The target was a bacterial DUF493 domain-containing protein.

Target sequence: MDEKKLNQLKAVLDETMEWPSPYVFKFIVPVDQKESLIALVGDADVSFRPSKKGNYMSITVKKHLQSSEDVITIYLRVSSIEGIISL

Starting nanobody sequence: QVQLVESGGGSVQAGGSLRLSCAASGNTARLIRMGWFRQGPGKEREGVASIDLLSGKTYYTDSVKGRFTISQDNAKNTIYLQMNSLKPEDTAMYFCAGIDIFSVRGYGGDGYDYWGRGTQVTVSS

A model of the two together, with the target as the first chain:
Amino acid sequence: MDEKKLNQLKAVLDETMEWPSPYVFKFIVPVDQKESLIALVGDADVSFRPSKKGNYMSITVKKHLQSSEDVITIYLRVSSIEGIISL
Amino acid sequence: QVQLVESGGGSVQAGGSLRLSCAASGNTARLIRMGWFRQGPGKEREGVASIDLLSGKTYYTDSVKGRFTISQDNAKNTIYLQMNSLKPEDTAMYFCAGIDIFSVRGYGGDGYDYWGRGTQVTVSS
Repeated sequence: MDEKKLNQLKAVLDETMEWPSPYVFKFIVPVDQKESLIALVGDADVSFRPSKKGNYMSITVKKHLQSSEDVITIYLRVSSIEGIISL
Repeated sequence: QVQLVESGGGSVQAGGSLRLSCAASGNTARLIRMGWFRQGPGKEREGVASIDLLSGKTYYTDSVKGRFTISQDNAKNTIYLQMNSLKPEDTAMYFCAGIDIFSVRGYGGDGYDYWGRGTQVTVSS
């Protein structure tokens, strides 16, 4: 985990957004990790679209967040999923 | 805005190696992911490798696994693609791309907001 990048992202989020705020995440995840992702993002509006080959799915997560720290926390939490791509 | 500039392309014999670089400038603090795409003659552009700039996690398309390595130097706002055991099939224009944390692109696009002009890699038999 890159601490300098973390601090840069928090600063940009705080300069650009007012909190609390709705926030949208997009992920690409292996289909067998769907439930893992749902558990890690918590209470959120989640929608799914399978990939052309069916091995992965695109997941859109809409969540009302309290701070830039919440954004970073979710990115880091979901990074534990093998094969995930954060968009 | 963010500008991406690739370098390191060239011609090499099969089995050889090349290292591509992509330097980002401008509002680079907004970048959350960077990657490499390629487009060969008569082919669609395809993803090659990408890296999550916060976590350092990497992704590779199957055809390059074990041969290519993506890496980052966030202090220099630069990513690299070390390409080993090159094959003629790797011949393509290689593009650097980046994702803005404020991207509003929906599912269905390639998800990347910023693109370099590309650097040519040619692998001869």

All structures and binding outcomes described here were predicted computationally rather than measured.

The first design swapped I to P at position 101, in CDR3. Carrying it, the binder was predicted to bind far worse than the template, meaning the best design so far. I101 had packed against target L9 and L13, whereas the variant could not be placed reliably. Proline may have distorted the loop that reached these helical residues.

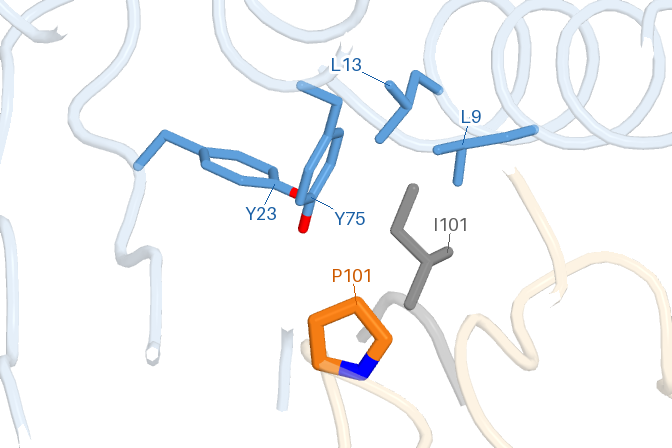
I to P at position 101 beside target L9, L13, Y23 and Y75, with the old side chain gray, the new orange and the target blue. Throughout, dashed lines are the polar contacts of just the one model drawn; only those that persist from model to model count as bonds in the text.

The second design swapped I to V at position 99, in CDR3. Of the two, template and variant, the better predicted binder was the variant, which became the template. I99 had only grazed target S86, while V99 packed against the target's terminal L87. Binder I32 also reached L87, although contacts with target M1 and R49 were lost. The smaller side chain may have made room for the terminus.

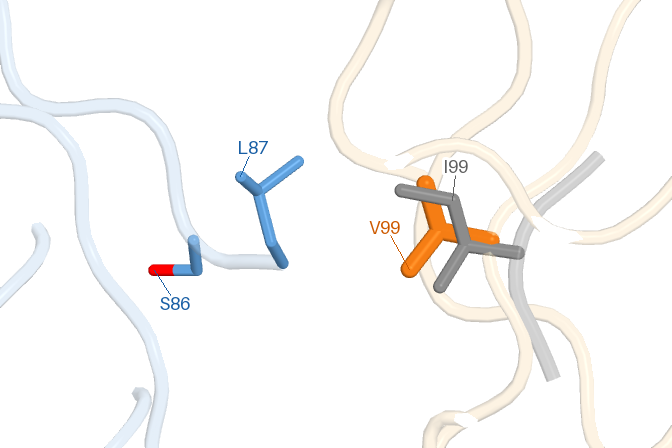
I to V at position 99, with target S86 and L87.

Three swaps together, K to R at position 57, F to L at position 102 and Y to F at position 107, were expected to weaken binding and were not kept. In CDR2, R57 retained the hydrogen bond to the backbone of target S79. In CDR3, L102 lost target M17, and neither residue at 107 made steady contact. The binder shifted, giving up contacts with target S86 and L87, which may explain the decline.

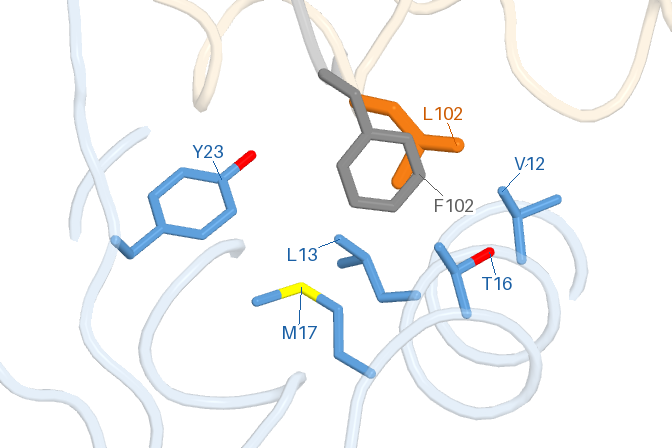
F to L at position 102, with target V12, L13, T16 and M17.

The next design combined K to R at position 57, R to K at position 105 and Y to F at position 107. I judged it a predicted winner, and it became the template. R57 still bonded to target S79, and K105 had no stable partner. Unlike the tyrosine, F107 lay against target K26, F27, I28, S58 and L87. Losing the hydroxyl may have suited this surface, formed largely by strands, but F107 had not engaged it in the preceding design, so no single swap could be credited.

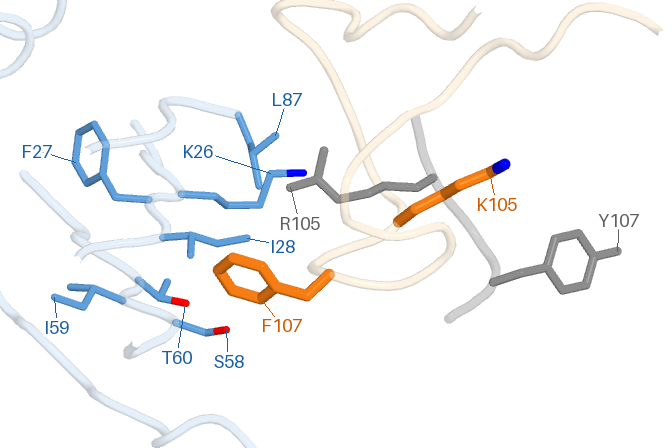
Y to F at position 107 and R to K at position 105 near target K26, F27, I28 and S58, with the old binder laid onto the new pose.

With I to L at position 32, R to N at position 33, R to K at position 57 and V to I at position 99, the binder was predicted to bind much like the template, which stayed. In CDR1, L32 kept target Y75 but lost L9 and L87, and N33 lost the bond to target S86. I99 also left L87. A new hydrogen bond from binder Y59 to the backbone of target S79 may have compensated.

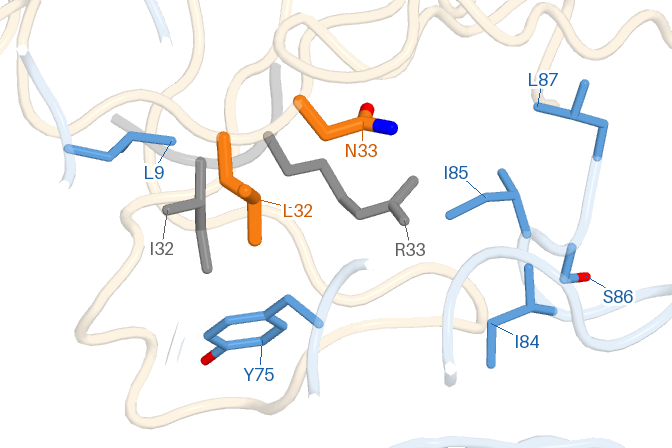
I to L at position 32 and R to N at position 33, with target L9, Y75, I85, S86 and L87.

Another design swapped R to Y at position 30, V to W at position 99 and I to M at position 101. Of the two, the template was by far the better predicted binder. Its R30 had touched target V12, V99 had met L87, and I101 had packed against L9, L13 and Y75. The variant had no dependable placement, perhaps because tryptophan crowded the target's terminus.

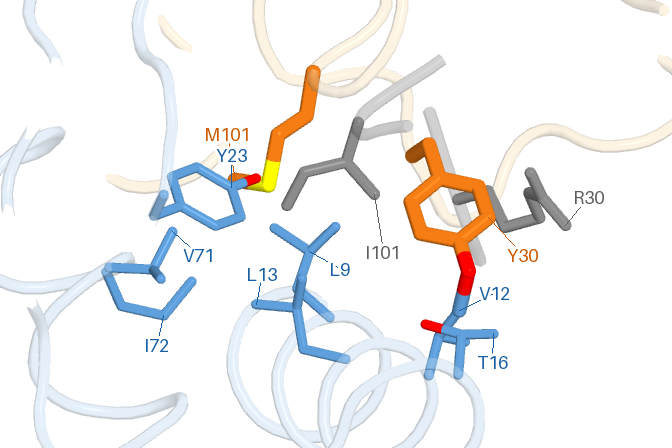
I to M at position 101 and R to Y at position 30, with target L9, V12, L13 and Y23.

Swapping I to V at position 32, S to R at position 103 and G to L at position 111 was expected to weaken binding greatly. The shorter V32 kept target L9 but lost Y75 and L87. R103 forfeited serine's hydrogen bond to target K26, possibly through repulsion between positive charges. New packing of L111 against target I28 apparently could not offset these losses.

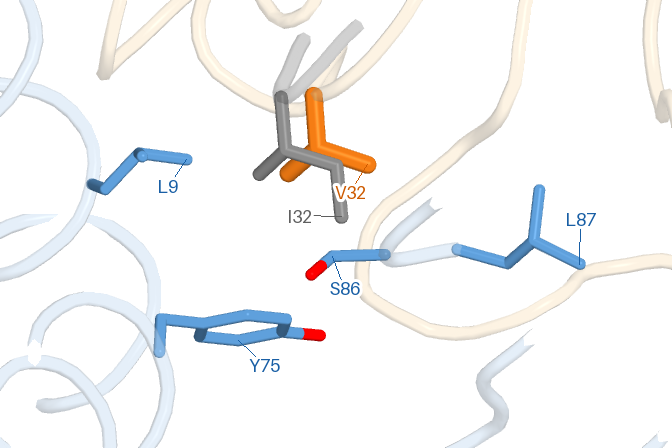
I to V at position 32, with target L9, Y75, S86 and L87.

The following design joined D to N at position 52 with three reversions: R to K at position 57, K to R at position 105 and F to Y at position 107. I counted it a heavy loser for predicted binding. D52 had lain at the edge of target S79 and S86, and F107 had packed broadly, but no reliable complex emerged for the variant. Because the reversions alone restored an earlier template that did dock, the aspartate's charge may have mattered.

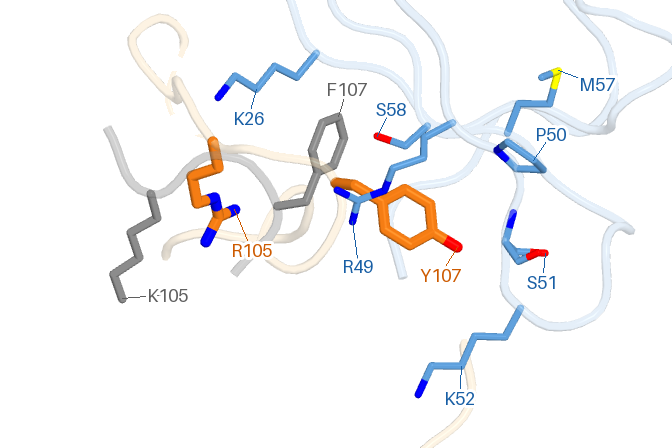
F to Y at position 107 and K to R at position 105, with target K26, R49 and S58.

Carrying only F to L at position 102, the binder was predicted to bind far worse than the template. Leucine kept target V12, L13 and T16 but lost M17, and neighboring binder I101 lost target Y75. Despite new hydrogen bonds elsewhere, this template seemed to need the aromatic ring's reach.

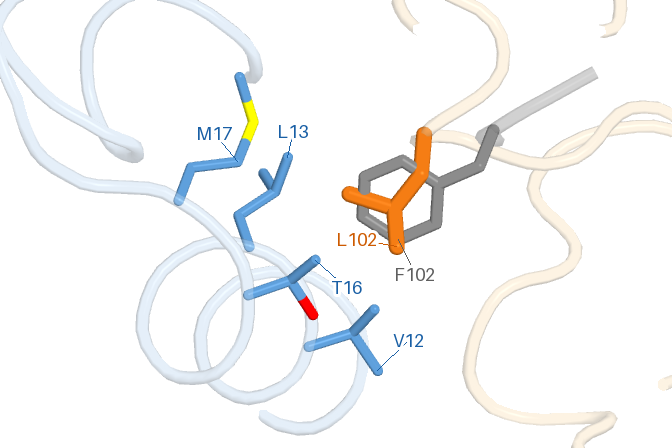
F to L at position 102, with target V12, L13, T16 and M17.

The next swaps were R to N at position 33, L to Y at position 54 and V to W at position 99. Between template and variant, the prediction strongly favored the template. R33 had bonded to target S86, L54 had nestled against L6, L9 and Y75, and V99 had met L87. The variant could not be positioned with confidence, plausibly because bulky aromatics overfilled sites suited to aliphatic residues.

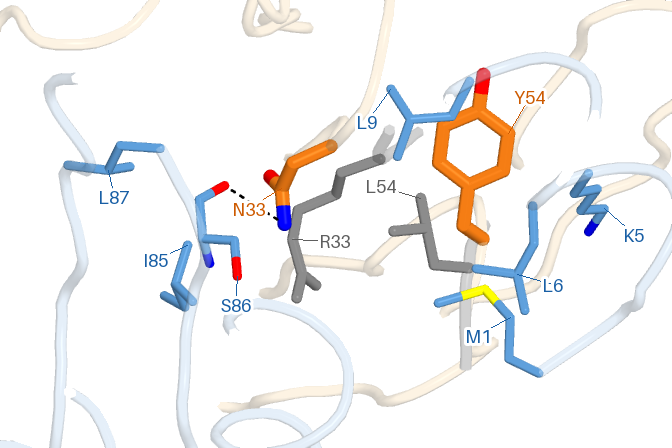
L to Y at position 54 and R to N at position 33, with target L6, L9, I85 and S86.

On its own, I to A at position 101 was expected to weaken binding sharply. Alanine made backbone hydrogen bonds to target Y23 and Y75 but lost the packing against L9, L13 and Y75. Its methyl group probably left this hydrophobic patch underfilled.

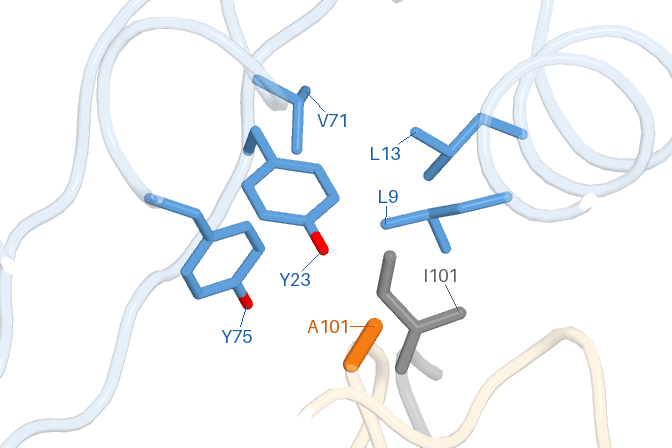
I to A at position 101, with target L9, L13, Y23 and Y75.

I rated L to E at position 53, in CDR2, a loser for predicted binding. Both side chains packed against target K5, and glutamate formed no evident salt bridge with it, while binder L54 gained target I72. The contacts did not explain the decline.

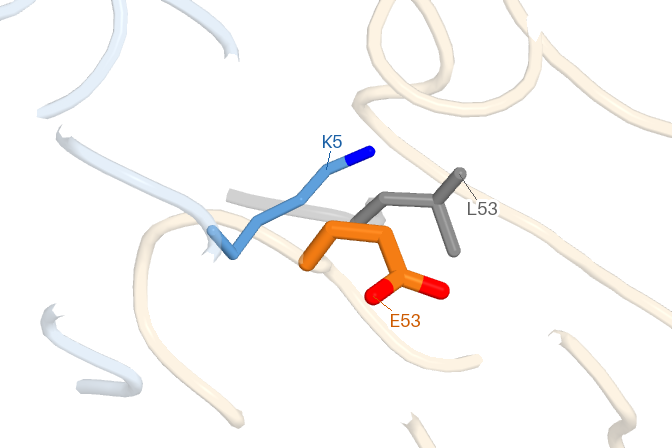
L to E at position 53, with target K5.

With R to E at position 57, Y to E at position 59 and I to R at position 101, the binder was predicted to bind far worse than the template. The original residues had contacted target S79, I85 and the patch around L9, respectively, and the variant's placement was uncertain. Burying charges against largely nonpolar surfaces was a likely cost.

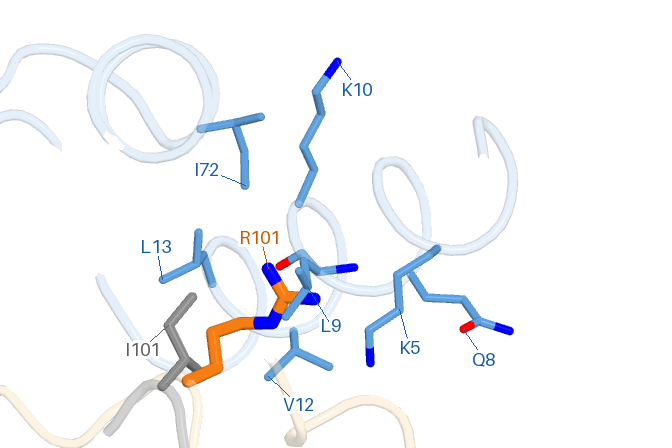
I to R at position 101 near target L9, V12 and L13, with the variant laid onto the earlier design's pose.

Another design swapped only Y to R at position 59, in CDR2. Of the two, the template was much the better predicted binder. Tyrosine had rested on target I85, whereas arginine merely brushed S79 and L87, suggesting that a flexible, charged chain could not replace the ring's flat surface.

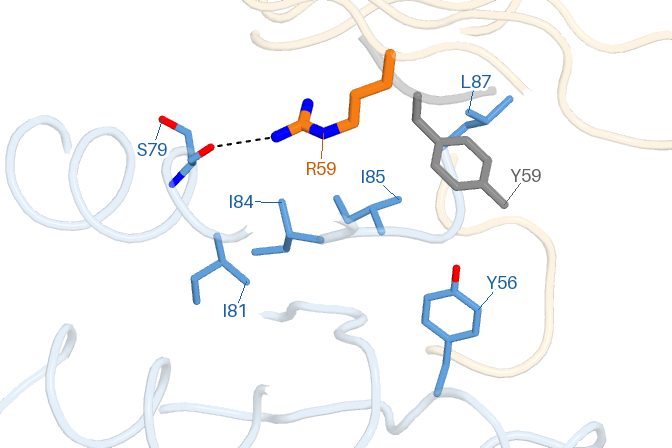
Y to R at position 59, with target Y56, S79, I85 and L87.

Together, A to L at position 29, R to T at position 57, Y to I at position 59 and I to L at position 101 were expected to weaken binding severely. In the template these positions had bonded to target K5, S79 and Y23 and packed against I85 and the L9 patch. Without a trustworthy model of the new complex, the loss could not be assigned to any one swap.

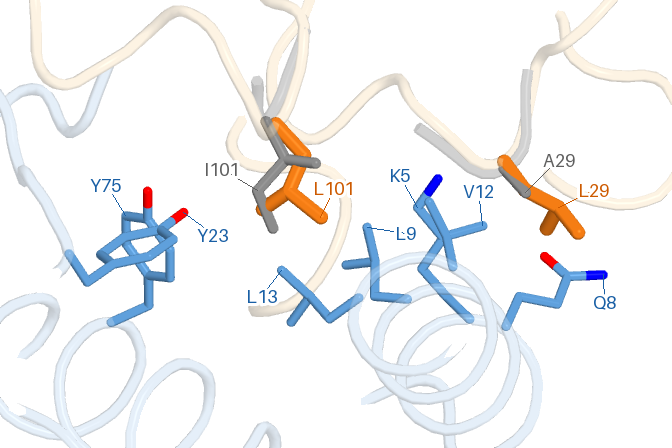
I to L at position 101 and A to L at position 29 near target K5, L9, V12 and L13, with the variant laid onto the earlier design's pose.

A further design combined R to N at position 33, I to A at position 101, F to L at position 102 and V to T at position 104. I judged it a predicted winner, and all four swaps were kept. The binder shifted, so that L102 reached target M17 while leaving V12. A101 retained only its backbone bond to target Y23, and T104 skimmed target V24. N33 kept the bond to target S86 and exchanged I85 for L87, while binder D52 engaged target I85 and S86. The swaps at 101 and 102 had each been very unfavorable alone, so the smaller residues may have worked by allowing the binder to reseat.

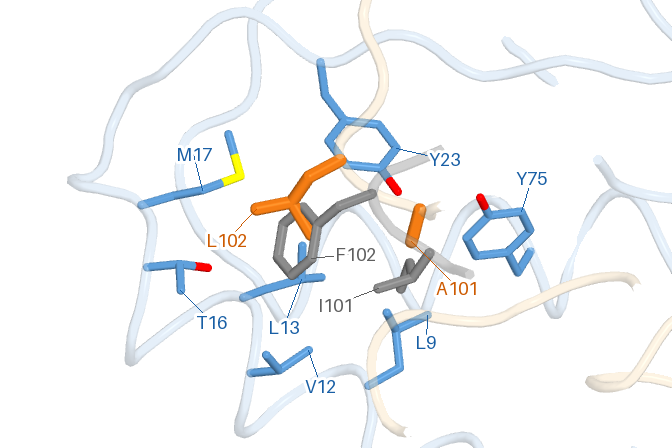
F to L at position 102 and I to A at position 101, with target V12, L13, T16, M17 and Y23.

This design was the best overall, with a confidently modelled interface and far better predicted binding than the starting nanobody.

Final sequence: QVQLVESGGGSVQAGGSLRLSCAASGNTARLINMGWFRQGPGKEREGVASIDLLSGRTYYTDSVKGRFTISQDNAKNTIYLQMNSLKPEDTAMYFCAGVDALSTKGFGGDGYDYWGRGTQVTVSS

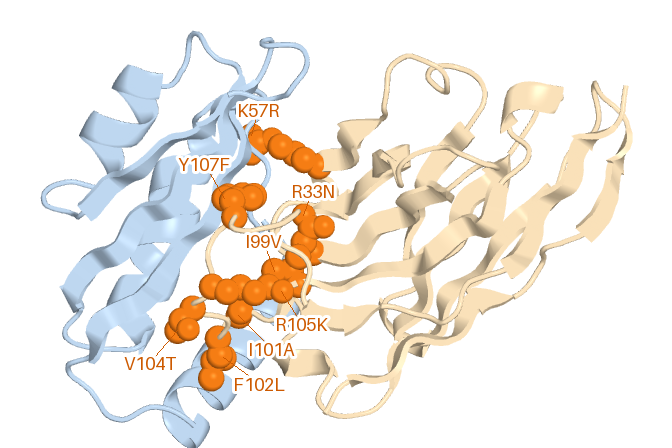
The final complex, with the target pale blue, the binder pale orange and side chains that differ from the start as orange spheres.

Overall, the predictions favored a binder that held three parts of this target. Around the target's terminal I85 to L87, they favored a compact V99, supported by aliphatic I32 and the hydrogen-bonding N33 and D52. Along the target's first helix, they favored hydrophobic residues at binder positions 54, 101 and 102, either I101 with F102 or, only within the final combination, A101 with L102. On the target's strands, the best design placed the aromatic F107 and Y59, with R57 bonding to the backbone of the helical target residue S79. The predictions disfavored proline at 101, glutamate at 53, arginine at 59, and combinations bearing tryptophan at 99 or arginine at 101. They also favored judging swaps together, since a residue's value depended on how the whole binder sat.